# Mutating an antibody Fv against a DUF5615 domain-containing protein

The target was a DUF5615 domain-containing protein from Betaproteobacteria.

Target sequence: MKILLDQGLPRTLATLLREIGWDVQHVSERGMSKAQDIAIIALAQKEQRMVVTLDADFHAHLAVSEAIGPSVLRIRMEGQKAEHLAPLIINVLSIAKDEINQGAMITLAKGKVHIKLLPISK

Starting Fv, numbered sequentially along each chain: VH: EVQLVESGGGLVKPGGSLKLSCTASGFTENVIQMSWVRQTPEKRLEWVAFINLFEDTIYYPDTVKGRFTISRDNAENTLYLQMSSLKSEDTAIYYCARKKLGGRDYWGLGTTLTVSS VL: DIQMTQSPSSLSASLGGRVTITCKASQDVKDLLAWYQHKPGKGPRLLIHYASTLEPGIPSRFSGSGSGRDYSFSISNLEPEDVATYYCLQSDGTYSFGAGTKLELK

All structures and binding outcomes here were predicted by computation, and none was measured.

## Round 1

Heavy-chain N52Y+D56G+I58T was predicted to impair binding relative to the starting design. These mutations enlarged one CDR-H2 side chain, removed an acidic one and made another more polar. Neither Fv could be placed reliably on the target, so no contact explained the loss.

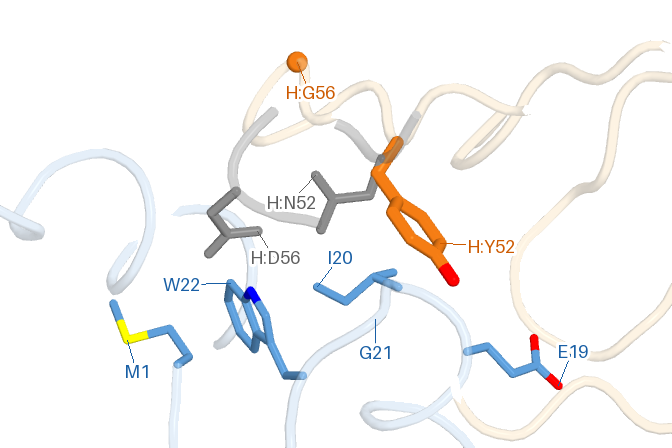
Heavy-chain N52Y+D56G near target M1 and E19 to W22, with old side chains gray, new ones orange and target residues blue. These views use one predicted model apiece and draw its polar contacts as dashes; the discussion ignores those that don't recur across predictions.

## Round 2

Heavy-chain F54G scored below the starting design. Glycine stripped an aromatic ring from CDR-H2 and probably loosened the loop, but the binding mode remained too uncertain to say which mattered.

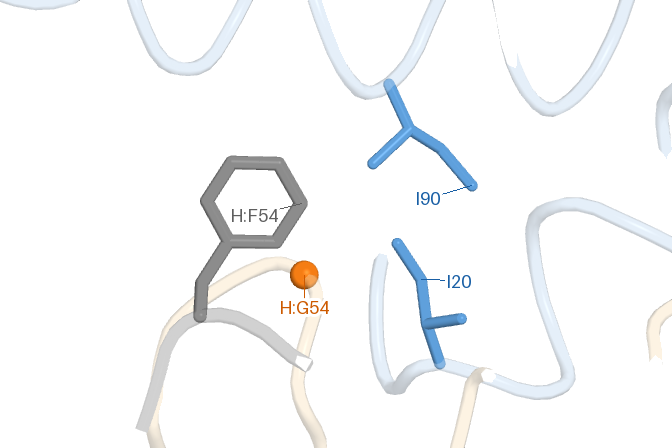
Heavy-chain F54G with target I20 and I90, the old binder superimposed on the new pose.

## Round 3

With heavy-chain F54L+K100G, predicted affinity fell. Leucine kept position 54 hydrophobic, while glycine removed a positive charge from CDR-H3. There was still no dependable model of the complex, and the effects could not be separated.

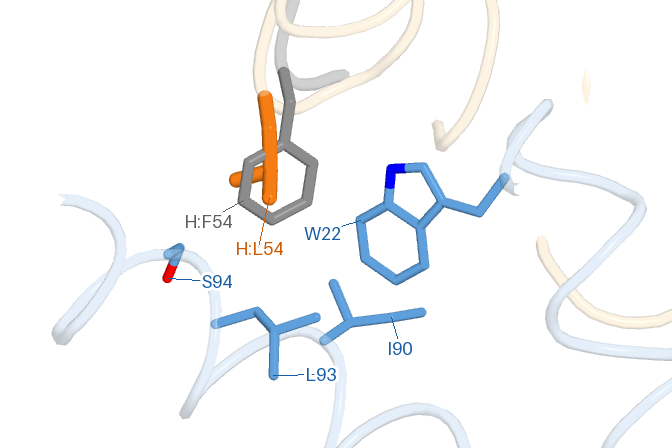
Heavy-chain F54L with target W22, I90, L93 and S94.

## Round 4

Heavy-chain T57V was predicted to boost binding, and became the best design so far. The Fv now settled into a defined position, with the valine in CDR-H2 resting against target G21. Valine is shaped like threonine but has a methyl in place of the hydroxyl. Glycine leaves the target's loop backbone accessible, and a nonpolar group could plausibly cover it at less cost in shed water.

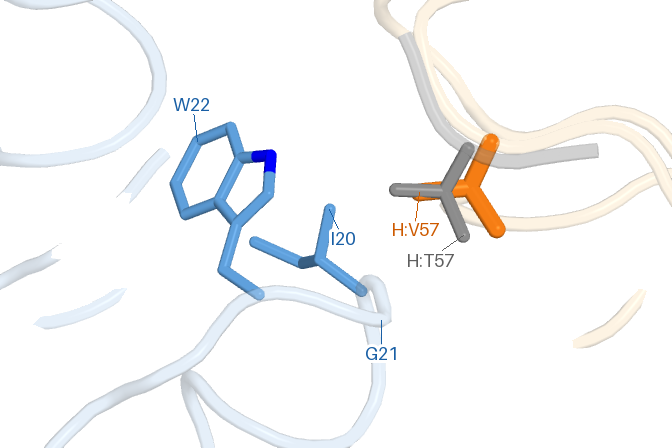
Heavy-chain T57V with target I20, G21 and W22.

## Round 5

Predicted affinity rose with heavy-chain F54L plus light-chain D92F+Y95H, and all three were carried forward. Heavy-chain F54 had lain against target W22, I90, L93 and S94; the smaller leucine kept W22 and S94. Heavy-chain L101 also lost target I90.

In CDR-L3, light-chain F92 grazed target R18, which the aspartate had not engaged, and light-chain L32 came to lie against the same arginine. Light-chain position 95 stayed clear of the target. Better enclosure of R18 may have outweighed the losses, but no mutation was tested alone.

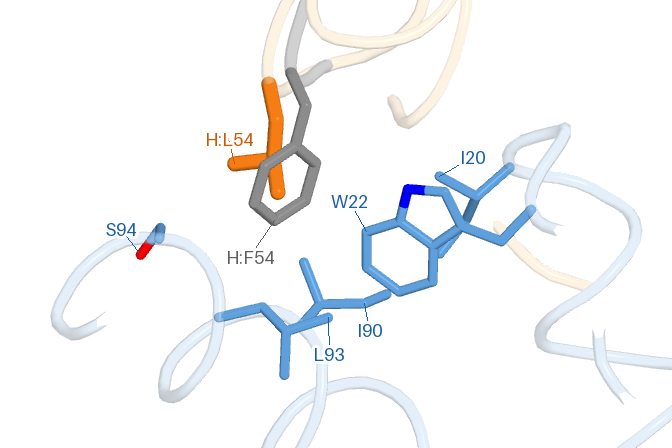
Heavy-chain F54L with target I20, W22, I90, L93 and S94.

## Round 6

Heavy-chain T28I+Q33A scored above the best design so far and replaced it. Position 28 in CDR-H1 made no persistent contact before or after. Alanine at 33 gave up the glutamine's marginal touch on target E19, while heavy-chain K99 moved against that glutamate. Trimming the glutamine may have made room for a positively charged neighbor, although T28I could also have contributed.

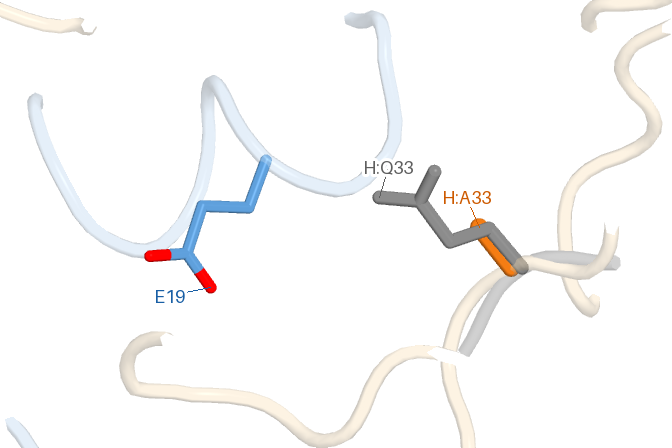
Heavy-chain Q33A with target E19.

## Round 7

Heavy-chain F50L was predicted to diminish binding and was dropped. The phenylalanine had only brushed target E19 and I20, but leucine reached neither, and heavy-chain D56 lost its packing against target W22. The ring probably helped to seat CDR-H2, doing more than its light contacts suggested.

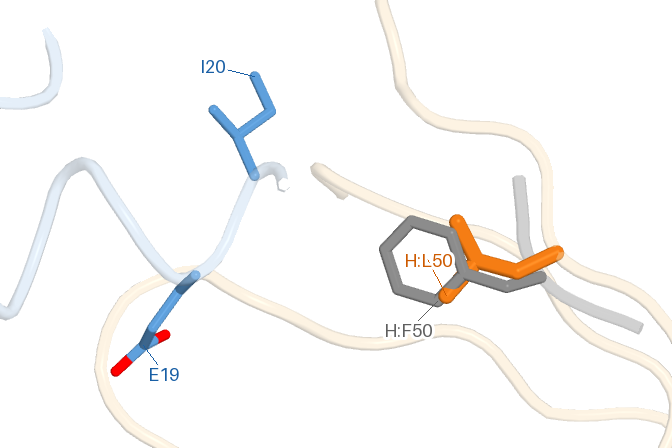
Heavy-chain F50L with target E19 and I20.

## Round 8

Heavy-chain L54V+K100E left predicted affinity about unchanged and was not adopted. In the best design so far, L54 touched target W22, L93 and S94. The shorter valine lost L93 but gained a backbone hydrogen bond to target K97, perhaps an even trade. Position 100 skimmed target E19 as either lysine or glutamate, suggesting that its charge mattered little, unless the two mutations offset each other.

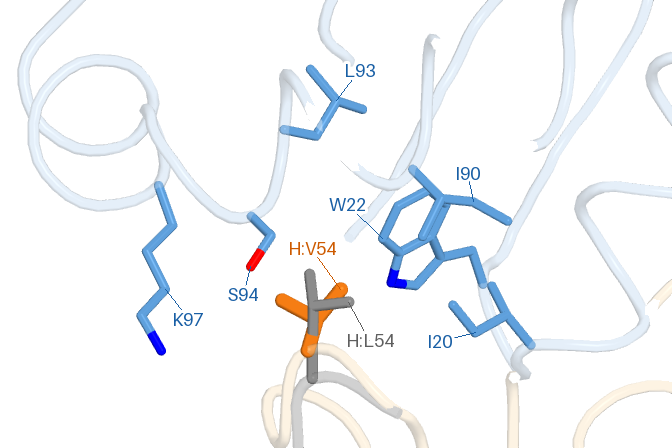
Heavy-chain L54V with target I20, W22, I90, L93, S94 and K97.

## Round 9

Predicted affinity fell sharply with heavy-chain I32W+N52W+L53Y, and the set was discarded. I32 had packed against target E19 and I20, N52 had packed against I20 and hydrogen-bonded to its backbone, and L53 had lightly touched target I20 and I90.

The mutant bound in a different orientation. Heavy-chain W32 met target L16 and E19, heavy-chain W52 spread over target L16, I20, A86, P87 and I90, and heavy-chain Y53 had no lasting contact. The rings were probably too bulky together for the original fit, and their new packing did not make up for losing that fit and the asparagine's hydrogen bond.

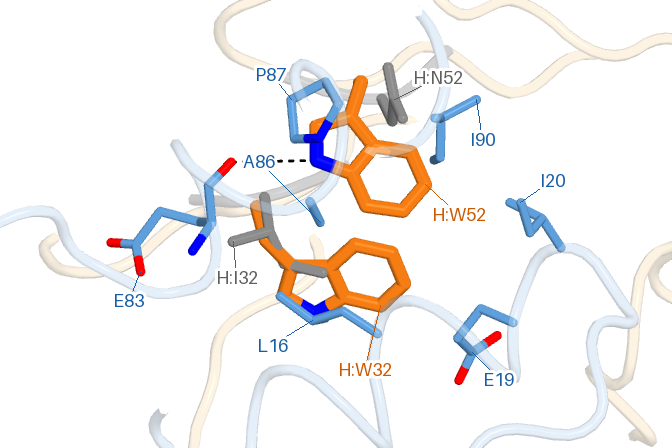
Heavy-chain N52W+I32W with target L16, E19, I20, E83, A86, P87 and I90, the old binder superimposed on the new pose.

## Round 10

Heavy-chain L54F plus light-chain F92D, which restored two starting residues, scored below the best design so far. Heavy-chain F54 added target I90 to the leucine's contacts, but heavy-chain D56 no longer packed against target W22. Light-chain D92 lost the phenylalanine's packing on target R18 and formed no salt bridge in return.

This suggested that one or both of the reversed mutations had contributed in round 5. An aromatic ring can lie along an arginine side chain, which may have suited this spot better than an opposite charge that never engaged it.

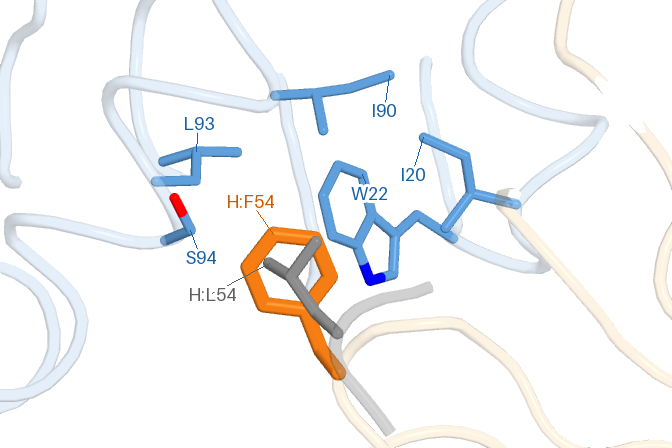
Heavy-chain L54F with target I20, W22, I90, L93 and S94.

## Round 11

Heavy-chain M34E plus light-chain A51G was predicted to improve binding, giving a new best design so far. Neither position, in CDR-H1 and CDR-L2 respectively, touched the target consistently before or after, so the contacts did not explain the gain. An effect on loop shape was possible. This heavy-chain methionine usually points into the domain core, so a glutamate there would merit a check on folding.

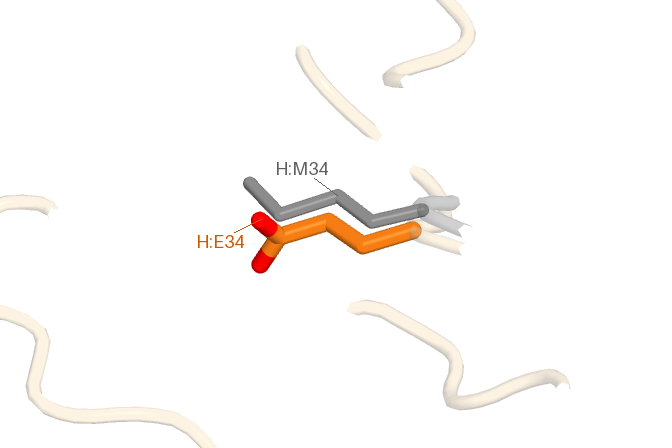
Heavy-chain M34E, with no target residue close enough to be drawn.

## Round 12

Heavy-chain L54I+D56G plus light-chain G93K was predicted to impair binding severely and was set aside. Heavy-chain D56 had hydrogen-bonded to the backbone of target M1 and to target W22, against which it also packed; glycine did none of this. Heavy-chain position 54 shifted from target W22, L93 and S94 to I20 and I90, while light-chain position 93 remained out of contact.

The disturbance spread: heavy-chain F50 and N52 lost target I20, and heavy-chain V57 lost target G21. New contacts did not compensate, although heavy-chain E55 hydrogen-bonded to target W22, heavy-chain K99 formed a salt bridge with target E19, and light-chain L32 packed against that glutamate. Losing the aspartate anchor was a plausible cause, though the isoleucine may also have displaced the loop.

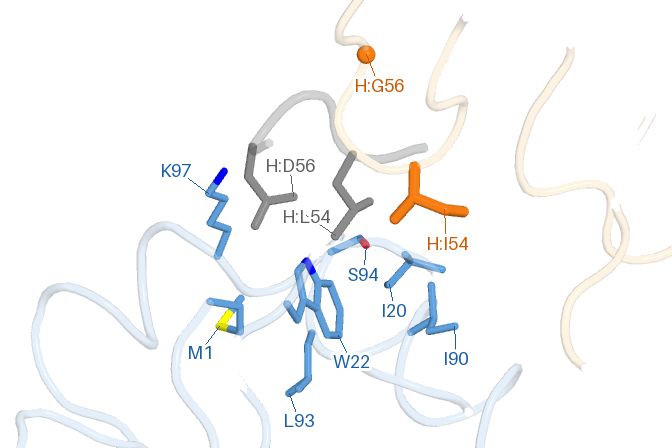
Heavy-chain L54I+D56G with target M1, I20, W22, I90, L93, S94 and K97.

## Round 13

Heavy-chain L101R+G103P scored far below the best design so far. In CDR-H3, L101 had occupied a nonpolar patch formed by target L16, A86 and P87, of which arginine retained only P87. Proline lost the glycine's faint contact with target E19, and neighboring heavy-chain G102 lost its backbone hydrogen bond to that residue. A charge probably suited the patch poorly, and proline may have bent the loop out of position; either could have been costly.

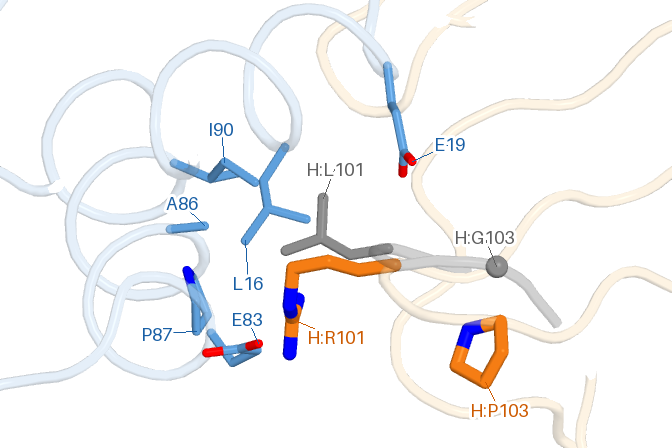
Heavy-chain L101R+G103P with target L16, E19, E83, A86, P87 and I90.

## Round 14

With light-chain K30Y, predicted affinity fell, so the lysine stayed. Tyrosine in CDR-L1 preserved the packing against target R18 and extended it to target E29, so the contacts alone did not account for the decline. Lysine's charge may have been more useful near that glutamate, although no salt bridge was seen.

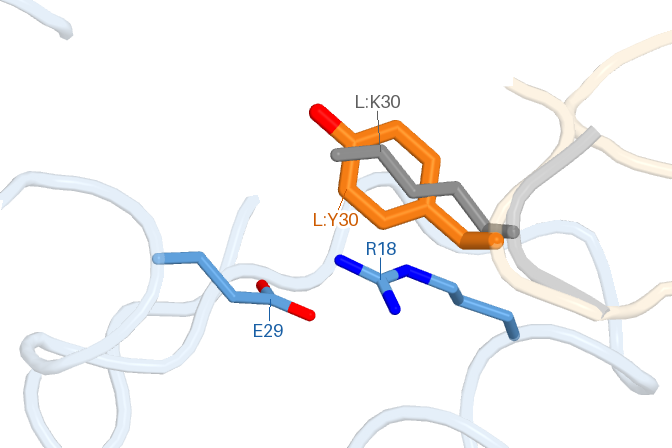
Light-chain K30Y with target R18 and E29.

## Round 15

Light-chain L32Y was predicted to diminish binding and was not kept. Like leucine, tyrosine lay against target T15 and R18, and it added a hydrogen bond to R18. Across the interface, however, heavy-chain F50 lost target I20, heavy-chain L54 lost target L93, and heavy-chain D56 lost its packing against target W22. The larger residue probably tilted the Fv, gaining a local bond at the expense of CDR-H2.

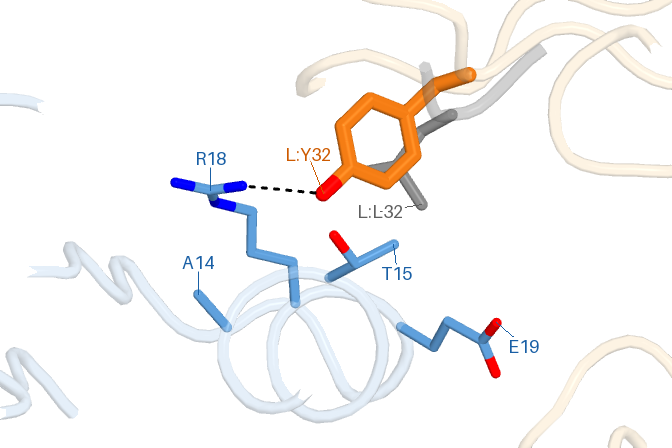
Light-chain L32Y with target A14, T15, R18 and E19.

## The final design and what the target wants

The best design overall came from round 11. It carried heavy-chain T28I+Q33A+M34E+F54L+T57V and light-chain A51G+D92F+Y95H, scored far above the start, and had a confidently predicted interface.

Final sequence: VH: EVQLVESGGGLVKPGGSLKLSCTASGFIENVIAESWVRQTPEKRLEWVAFINLLEDVIYYPDTVKGRFTISRDNAENTLYLQMSSLKSEDTAIYYCARKKLGGRDYWGLGTTLTVSS VL: DIQMTQSPSSLSASLGGRVTITCKASQDVKDLLAWYQHKPGKGPRLLIHYGSTLEPGIPSRFSGSGSGRDYSFSISNLEPEDVATYYCLQSFGTHSFGAGTKLELK

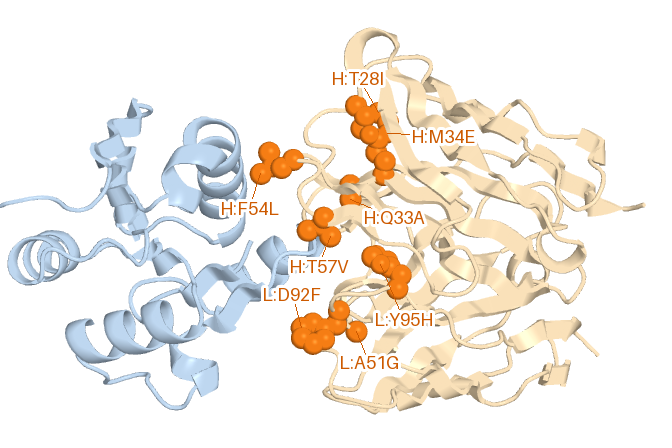
The whole final complex, with the target pale blue, the binder pale orange and side chains that differ from the start as orange spheres.

The predictions favored a close fit of CDR-H2 around target I20, G21 and W22. On the heavy chain, that meant an aromatic F50 and a compact, hydrogen-bonding N52 at I20, a small nonpolar V57 over G21, and a polar D56 bonding to W22 and the M1 backbone. A modest aliphatic residue suited heavy-chain position 54, beside target W22, L93 and S94: leucine was retained, and valine appeared tolerable.

The target's helices called for hydrophobic heavy-chain L101 on L16, A86 and P87. Target E19 was held by hydrogen bonds from light-chain Y50 and the heavy-chain G102 backbone, with heavy-chain I32 and K99 packed alongside. Target R18 was best served by packing from light-chain K30, L32 and F92, with L32 and Y50 also covering target T15.

The predictions argued against tyrosine at light-chain 30 or 32 and against trimming heavy-chain F50. They also disfavored combinations that crowded heavy-chain 32, 52 and 53 with rings, removed the heavy-chain D56 side chain, or put arginine and proline at heavy-chain 101 and 103. Extra contacts repeatedly failed to raise predicted affinity when they came at the expense of the fit around target I20 to W22.